The target is the chi subunit of DNA polymerase III.

Target sequence: MTKISFYLFETSQERQVESACRLCRKLVKQQQKLWWFCPDLELQKQLDERLWTFDRESFITHGIDQPHAFVCISSHLPTSKEWIVFNFNNQALEQMSEFSHIIEIIENTESAKQIGREKFKLYRRLGVEPRTFKL

Starting binder sequence: PSREEIREYLIESKESAKTTDDKNYLKYRVAYIYQLAKEIGDYDIARQARALHPYVDEDIEKLIEGIDRIIAQL

This is the structural model for those sequences.
Amino acid sequence: MTKISFYLFETSQERQVESACRLCRKLVKQQQKLWWFCPDLELQKQLDERLWTFDRESFITHGIDQPHAFVCISSHLPTSKEWIVFNFNNQALEQMSEFSHIIEIIENTESAKQIGREKFKLYRRLGVEPRTFKL
Amino acid sequence: PSREEIREYLIESKESAKTTDDKNYLKYRVAYIYQLAKEIGDYDIARQARALHPYVDEDIEKLIEGIDRIIAQL
């Protein structure tokens, strides 16, 4: 059964990119391989660049369409269940049963929260109760 | 991976450094040397690869020299 994790901000105005980098650092230290699904090419570039610079102590091997890296950033979804999928698109992943774990990071803005609520409802309609974590 | 496979990857990465303008691809390639070195437990090579990473933007000749130095250790 697919695990779906929503990461929410209660007080922070931190941007999604920053939180994604910090969560990525934690998961890569736990030996997890991450797929960053990002169809928006400008955001894809920002994610790629930010991963090199967000933390001077971290050095996380990543690349666009590089499946051997710890983090593969792509406009396409992965074809295997080995990946934890970070969904940077504004729509829930209706193909969720093809993945083992989906992560949604929802910024503390009204528009992001509304998009997050729609994603949450879709996953529930598909038969999975997402788990929430406070950032 | 084997030391021989890492050595071959380094040779390919040196050729890429001479021929490509794609800096983001080179950054990935150098970081992958670091990843491979850590997988085989060679911390010295991993540290050297990480130290080379800024040269992708700053000085391609120093990147190439550093890659050659690592090749000689494998």

All structures and outcomes below were computed from a structural model and remain unverified by experiment.

## Design 1

Y32R replaced a tyrosine in the binder's second helix that packed against target T61 and H68. The result was a large predicted loss. No reliable pose emerged, suggesting that a flexible, charged chain was a poor substitute for the aromatic ring.

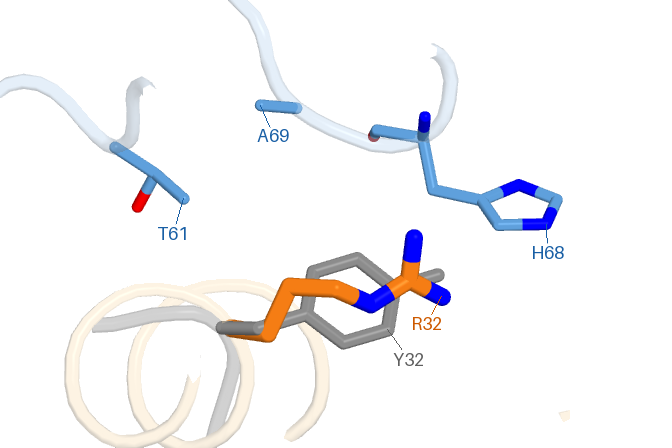
Y32R overlaid on the earlier pose near target T61 and H68, with the old side chain gray, the new one orange and target residues blue. Here and below, any dashes link polar atoms that lie close in one sampled model; the text counts only contacts that most of the models share.

## Design 2

A31H/H53R changed binder positions in helices 2 and 3. Both had touched target W52 and F59, and A31 also met target T61. The design scored far below the starting binder. Its placement was uncertain; two larger side chains may have crowded this patch as it was then arranged.

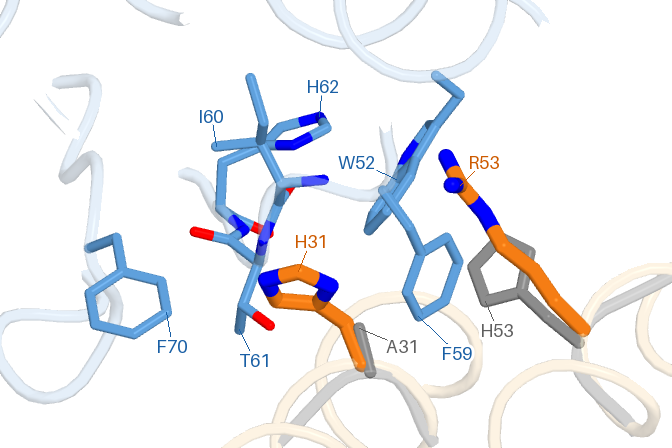
A31H/H53R overlaid on the earlier pose near target W52, F59 and T61.

## Design 3

R50K/H53R altered helix 3, where R50 touched target F59 and hydrogen-bonded to the backbone of target R56 and E57, and H53 lay against target W52 and F59. Predicted affinity rose sharply, making this the running best.

K50 formed a salt bridge with target E57. R53 kept both aromatic contacts and added a hydrogen bond to the target W52 backbone, despite the like charge of target R56 nearby. Either new interaction may have contributed.

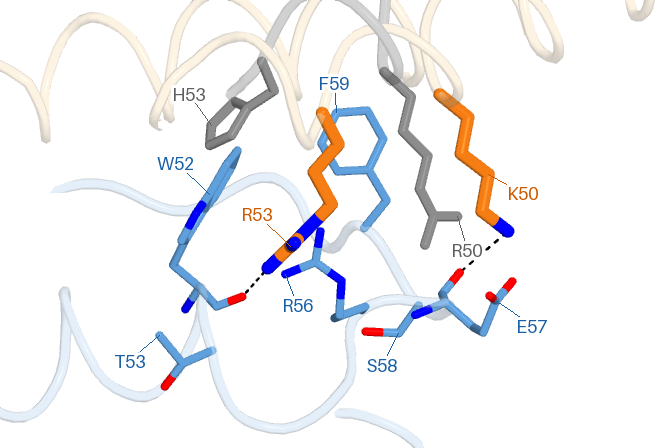
R50K/H53R beside target W52, R56, E57 and F59.

## Design 4

In N24S/R29Q/A31H/Y34L, binder N24 had grazed target D48 and E49, and R29 had no stable contact. A31 had met target F59 and T61, and Y34 target F59. The modelled interface improved, and all four substitutions were carried forward.

S24 hydrogen-bonded to target D48, L34 retained target F59, and Q29 stayed clear. H31 added packing against target W52 and I60 and a hydrogen bond to the latter's backbone. Fuller contact plausibly helped, though no substitution was isolated. Both substitutions of design 2 were now present, so their effect appeared to depend on context.

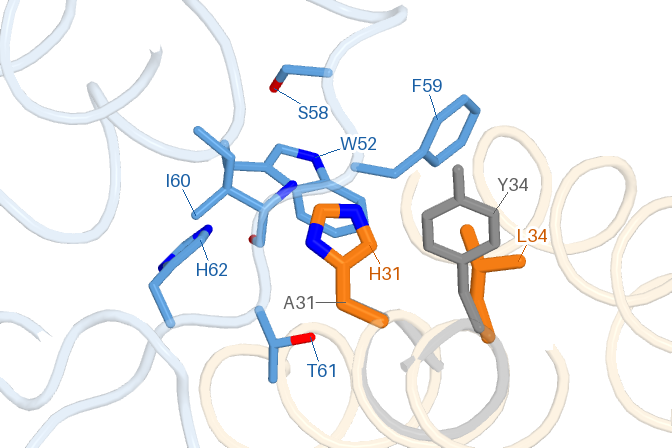
A31H/Y34L beside target W52, F59, I60 and T61.

## Design 5

Y9F removed a hydroxyl from a binder residue in helix 1 with no persistent target contact. It outperformed the running best in silico and was kept. F9 also stayed off the interface, but binder Q35 regained a hydrogen bond to the target H68 backbone, lost in design 4. Any benefit was presumably indirect.

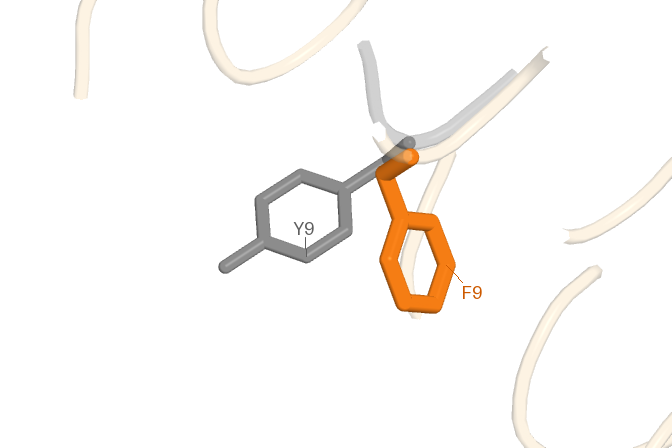
Y9F, with no target residue close enough to be drawn.

## Design 6

H31A/Y32I/L34Y/D57E changed the binder histidine spanning target W52 and F59 to T61, the tyrosine on target T61 and H68, the leucine on target F59 and an aspartate hydrogen-bonded to target W52. Predicted affinity fell steeply.

I32, Y34 and E57 kept their positions' contacts, whereas A31 lost both hydrogen bonds and its packing on target W52 and I60. Shrinking this side chain was a likely, but not isolated, cause.

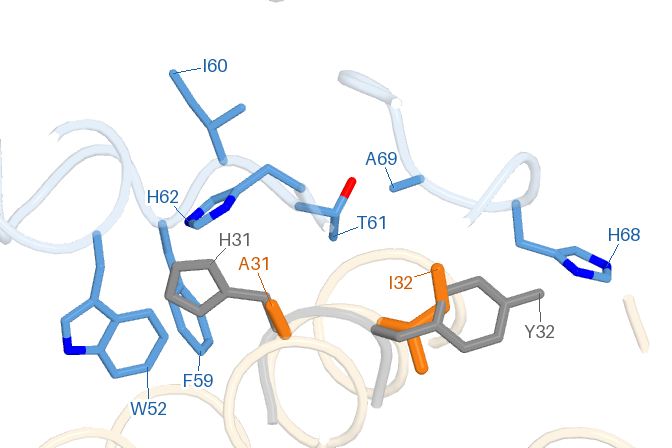
H31A/Y32I near target W52, I60, T61 and H68.

## Design 7

Y28N/Q35N shortened two binder residues. Y28 had covered target T61, H62, Q66 and A69, while Q35 hydrogen-bonded to target T61 and H68 and touched target F70. The design badly underperformed the running best in silico and had no dependable pose. Asparagine probably lacked the tyrosine's surface area, the glutamine's reach, or both.

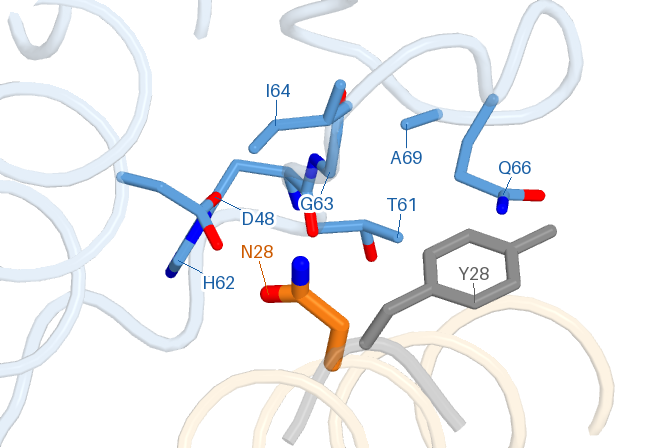
Y28N overlaid on the earlier pose near target T61, H62, Q66 and A69.

## Design 8

S24I/K27R/Q35M/R53M replaced binder K27, which lay on target W52, and the residues hydrogen-bonded to target D48 (S24), T61 and H68 (Q35) and W52 (R53). A large predicted loss followed, with placement unresolved. Three polar side chains had become hydrophobic, probably sacrificing their hydrogen bonds.

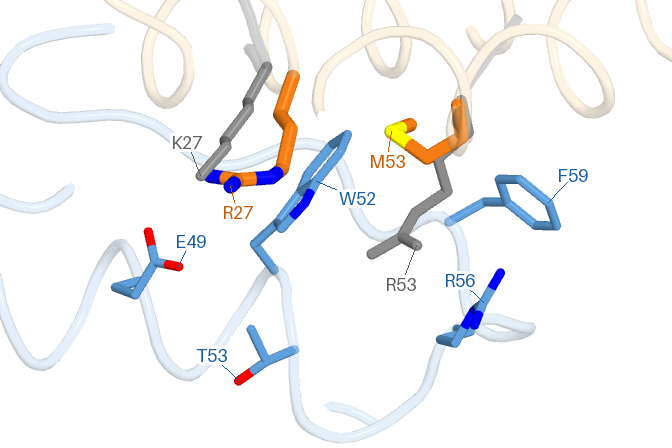
K27R/R53M overlaid on the earlier pose near target W52, R56 and F59.

## Design 9

K27G/Y28E/Y32N/R53E exchanged the binder's lysine and arginine on target W52 and both tyrosines flanking target T61. It scored far below the running best, and the model could not place it reliably. Much packing surface had been removed, and glycine may also have weakened helix 2.

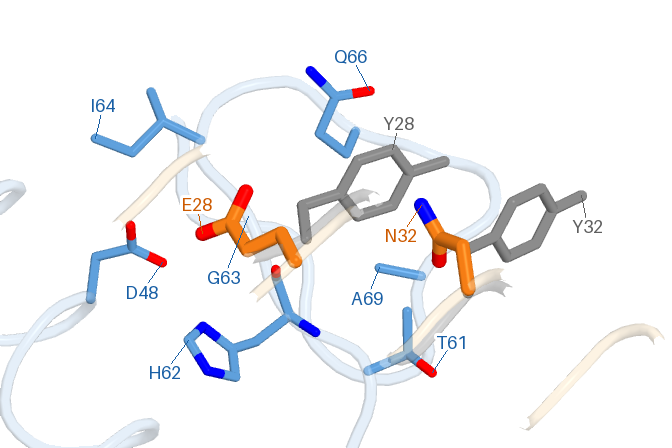
Y28E/Y32N overlaid on the earlier pose near target T61, Q66 and A69.

## Design 10

R53V/D57E changed two binder residues hydrogen-bonded to target W52; R53 also touched target R56 and F59. The modelled interface deteriorated markedly.

V53 still packed on target W52 and F59 but lost the backbone hydrogen bond and the target R56 contact. E57 kept its hydrogen bond but approached the like-charged target E49. Either change could have been costly.

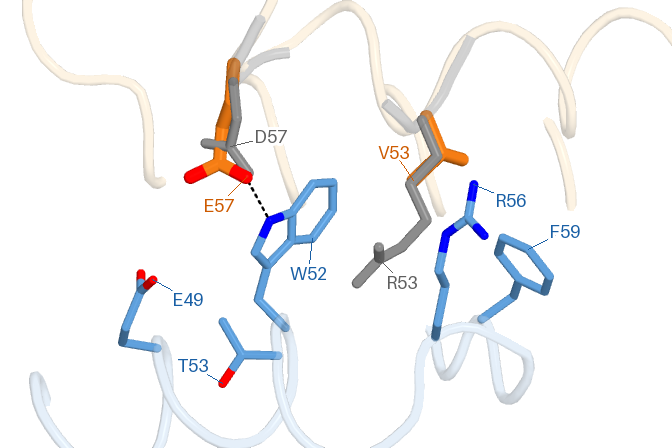
R53V/D57E beside target E49, W52, R56 and F59.

## Design 11

K27R/Y28L/Q35G/K50Q altered binder contacts with target W52 (K27), T61 and its neighbours (Y28, Q35) and F59 (K50). Predicted affinity dropped far below that of the running best. Without a trustworthy pose, losing the Y28 ring and the Q35 amide was only a plausible explanation.

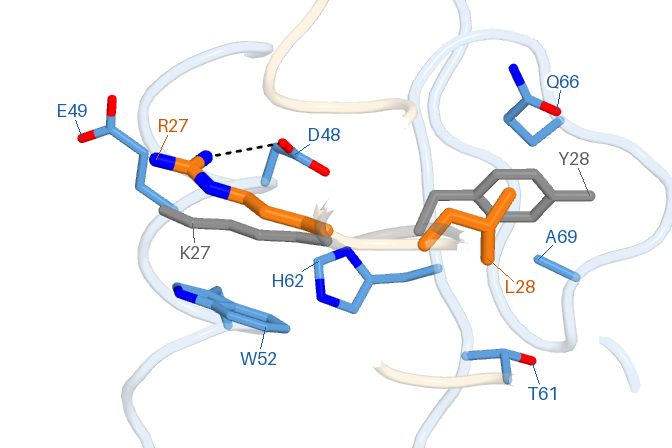
K27R/Y28L near target W52, T61 and Q66.

## Design 12

S24N/Y32F/K50F/R53H restored two of the binder's starting residues and put phenylalanine at two other sites. The outgoing residues had contacted target D48, T61/H68, F59 and W52/R56/F59, respectively. The design scored far lower and gave no settled pose. Lost hydrogen bonds at binder positions 24 and 53 may have mattered, but the effects could not be separated.

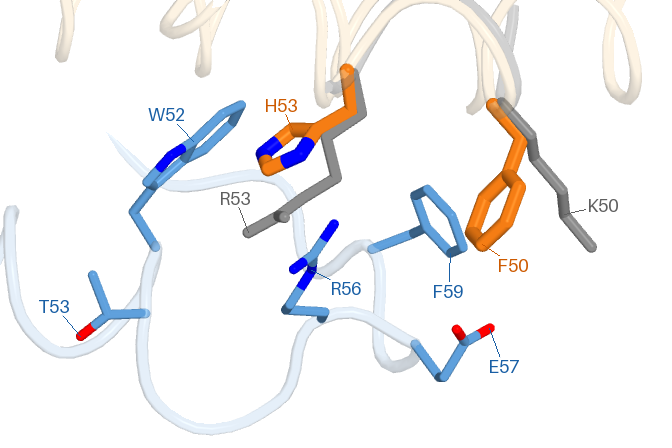
K50F/R53H overlaid on the earlier pose near target W52, E57 and F59.

## Design 13

L34R/R53S/V56L/D57L replaced binder L34, which rested on target F59, and three binder residues contacting target W52. The predicted loss was large and the binding position uncertain. Serine probably could not match arginine's reach, and leucine could not reproduce the aspartate's hydrogen bond.

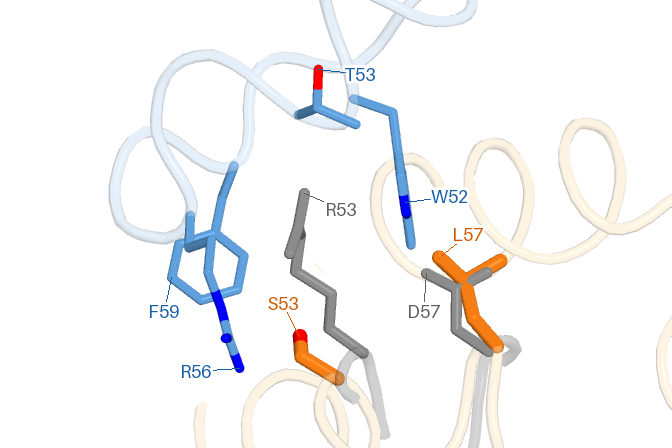
R53S/D57L overlaid on the earlier pose near target W52 and F59.

## Design 14

R53I alone replaced the binder arginine that lay across target W52, R56 and F59. It underperformed heavily in silico, with no reliable pose. Like valine in design 10, isoleucine is shorter, branched and nonpolar, so arginine's reach and hydrogen bonding apparently outweighed any repulsion from target R56.

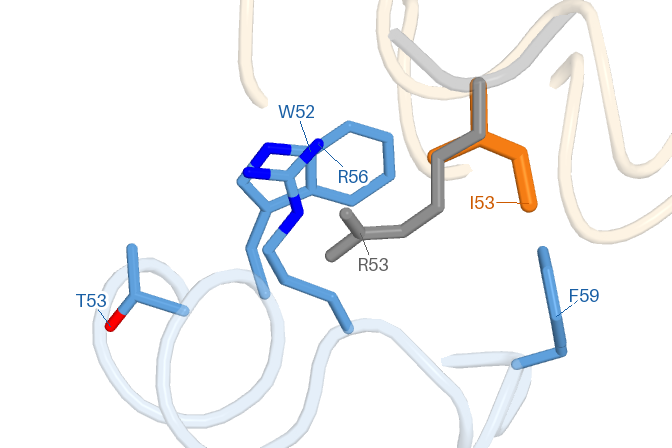
R53I overlaid on the earlier pose near target W52, R56 and F59.

## Design 15

Q35W/K50Q changed the binder glutamine bonded to target T61 and H68 and the lysine on target F59. The modelled interface deteriorated severely.

W35 packed on target T61 and F70 without either hydrogen bond, and Q50 traded target F59 for a bond to the target R56 backbone. Binder Y28, H31 and Y32 each lost an interaction, suggesting that the bulky indole displaced helix 2.

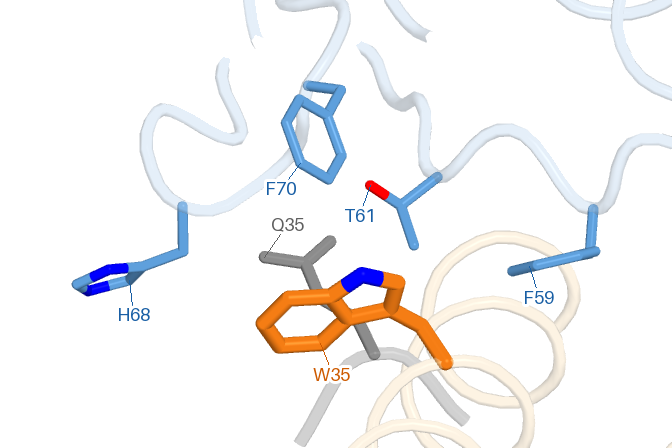
Q35W beside target T61, H68 and F70.

## Design 16

Y28N/H31M/Y32L/K50I replaced three binder rings surrounding target T61 and the lysine on target F59. Predicted affinity fell substantially, and no pose could be assigned with confidence. Losing the rings' packing and the histidine's side-chain hydrogen bond was a likely cause.

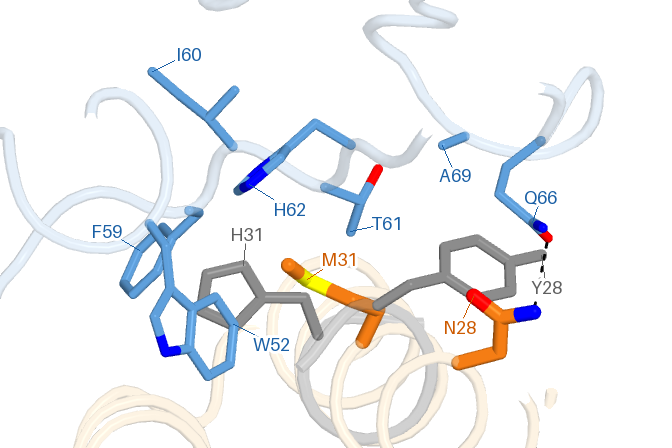
Y28N/H31M overlaid on the earlier pose near target I60, T61 and Q66.

## What the predictions favor

Design 5 was the overall best, scoring far above the start with a confidently modelled interface. It carried Y9F/N24S/R29Q/A31H/Y34L/R50K/H53R.

Final binder sequence: PSREEIREFLIESKESAKTTDDKSYLKYQVHYILQLAKEIGDYDIARQAKALRPYVDEDIEKLIEGIDRIIAQL

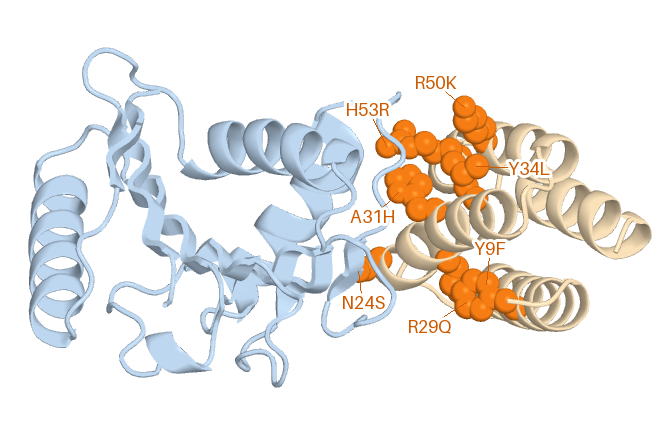
The final complex, with the target pale blue, the binder pale orange and side chains differing from the start as orange spheres.

The predictions favor binder helices 2 and 3 covering target W52 and F59 while hydrogen-bonding to the nearby backbone. On the binder, this calls for a long, hydrogen-bonding arginine at 53 and, alongside K50 and L34, a histidine at 31. Binder K27, V56 and D57 complete the contact with target W52.

Around target T61, the predictions favor broad aromatic side chains at binder positions 28 and 32 and a glutamine at 35 that reaches the target H68 backbone. A small polar residue at binder position 24 suits target D48.

The clearest substitutions to avoid are Y32R and R53I, each a large predicted loss on its own. Shrinking binder residues 28 or 31, or replacing Q35, also appeared unfavorable, although these changes were tested only in combinations.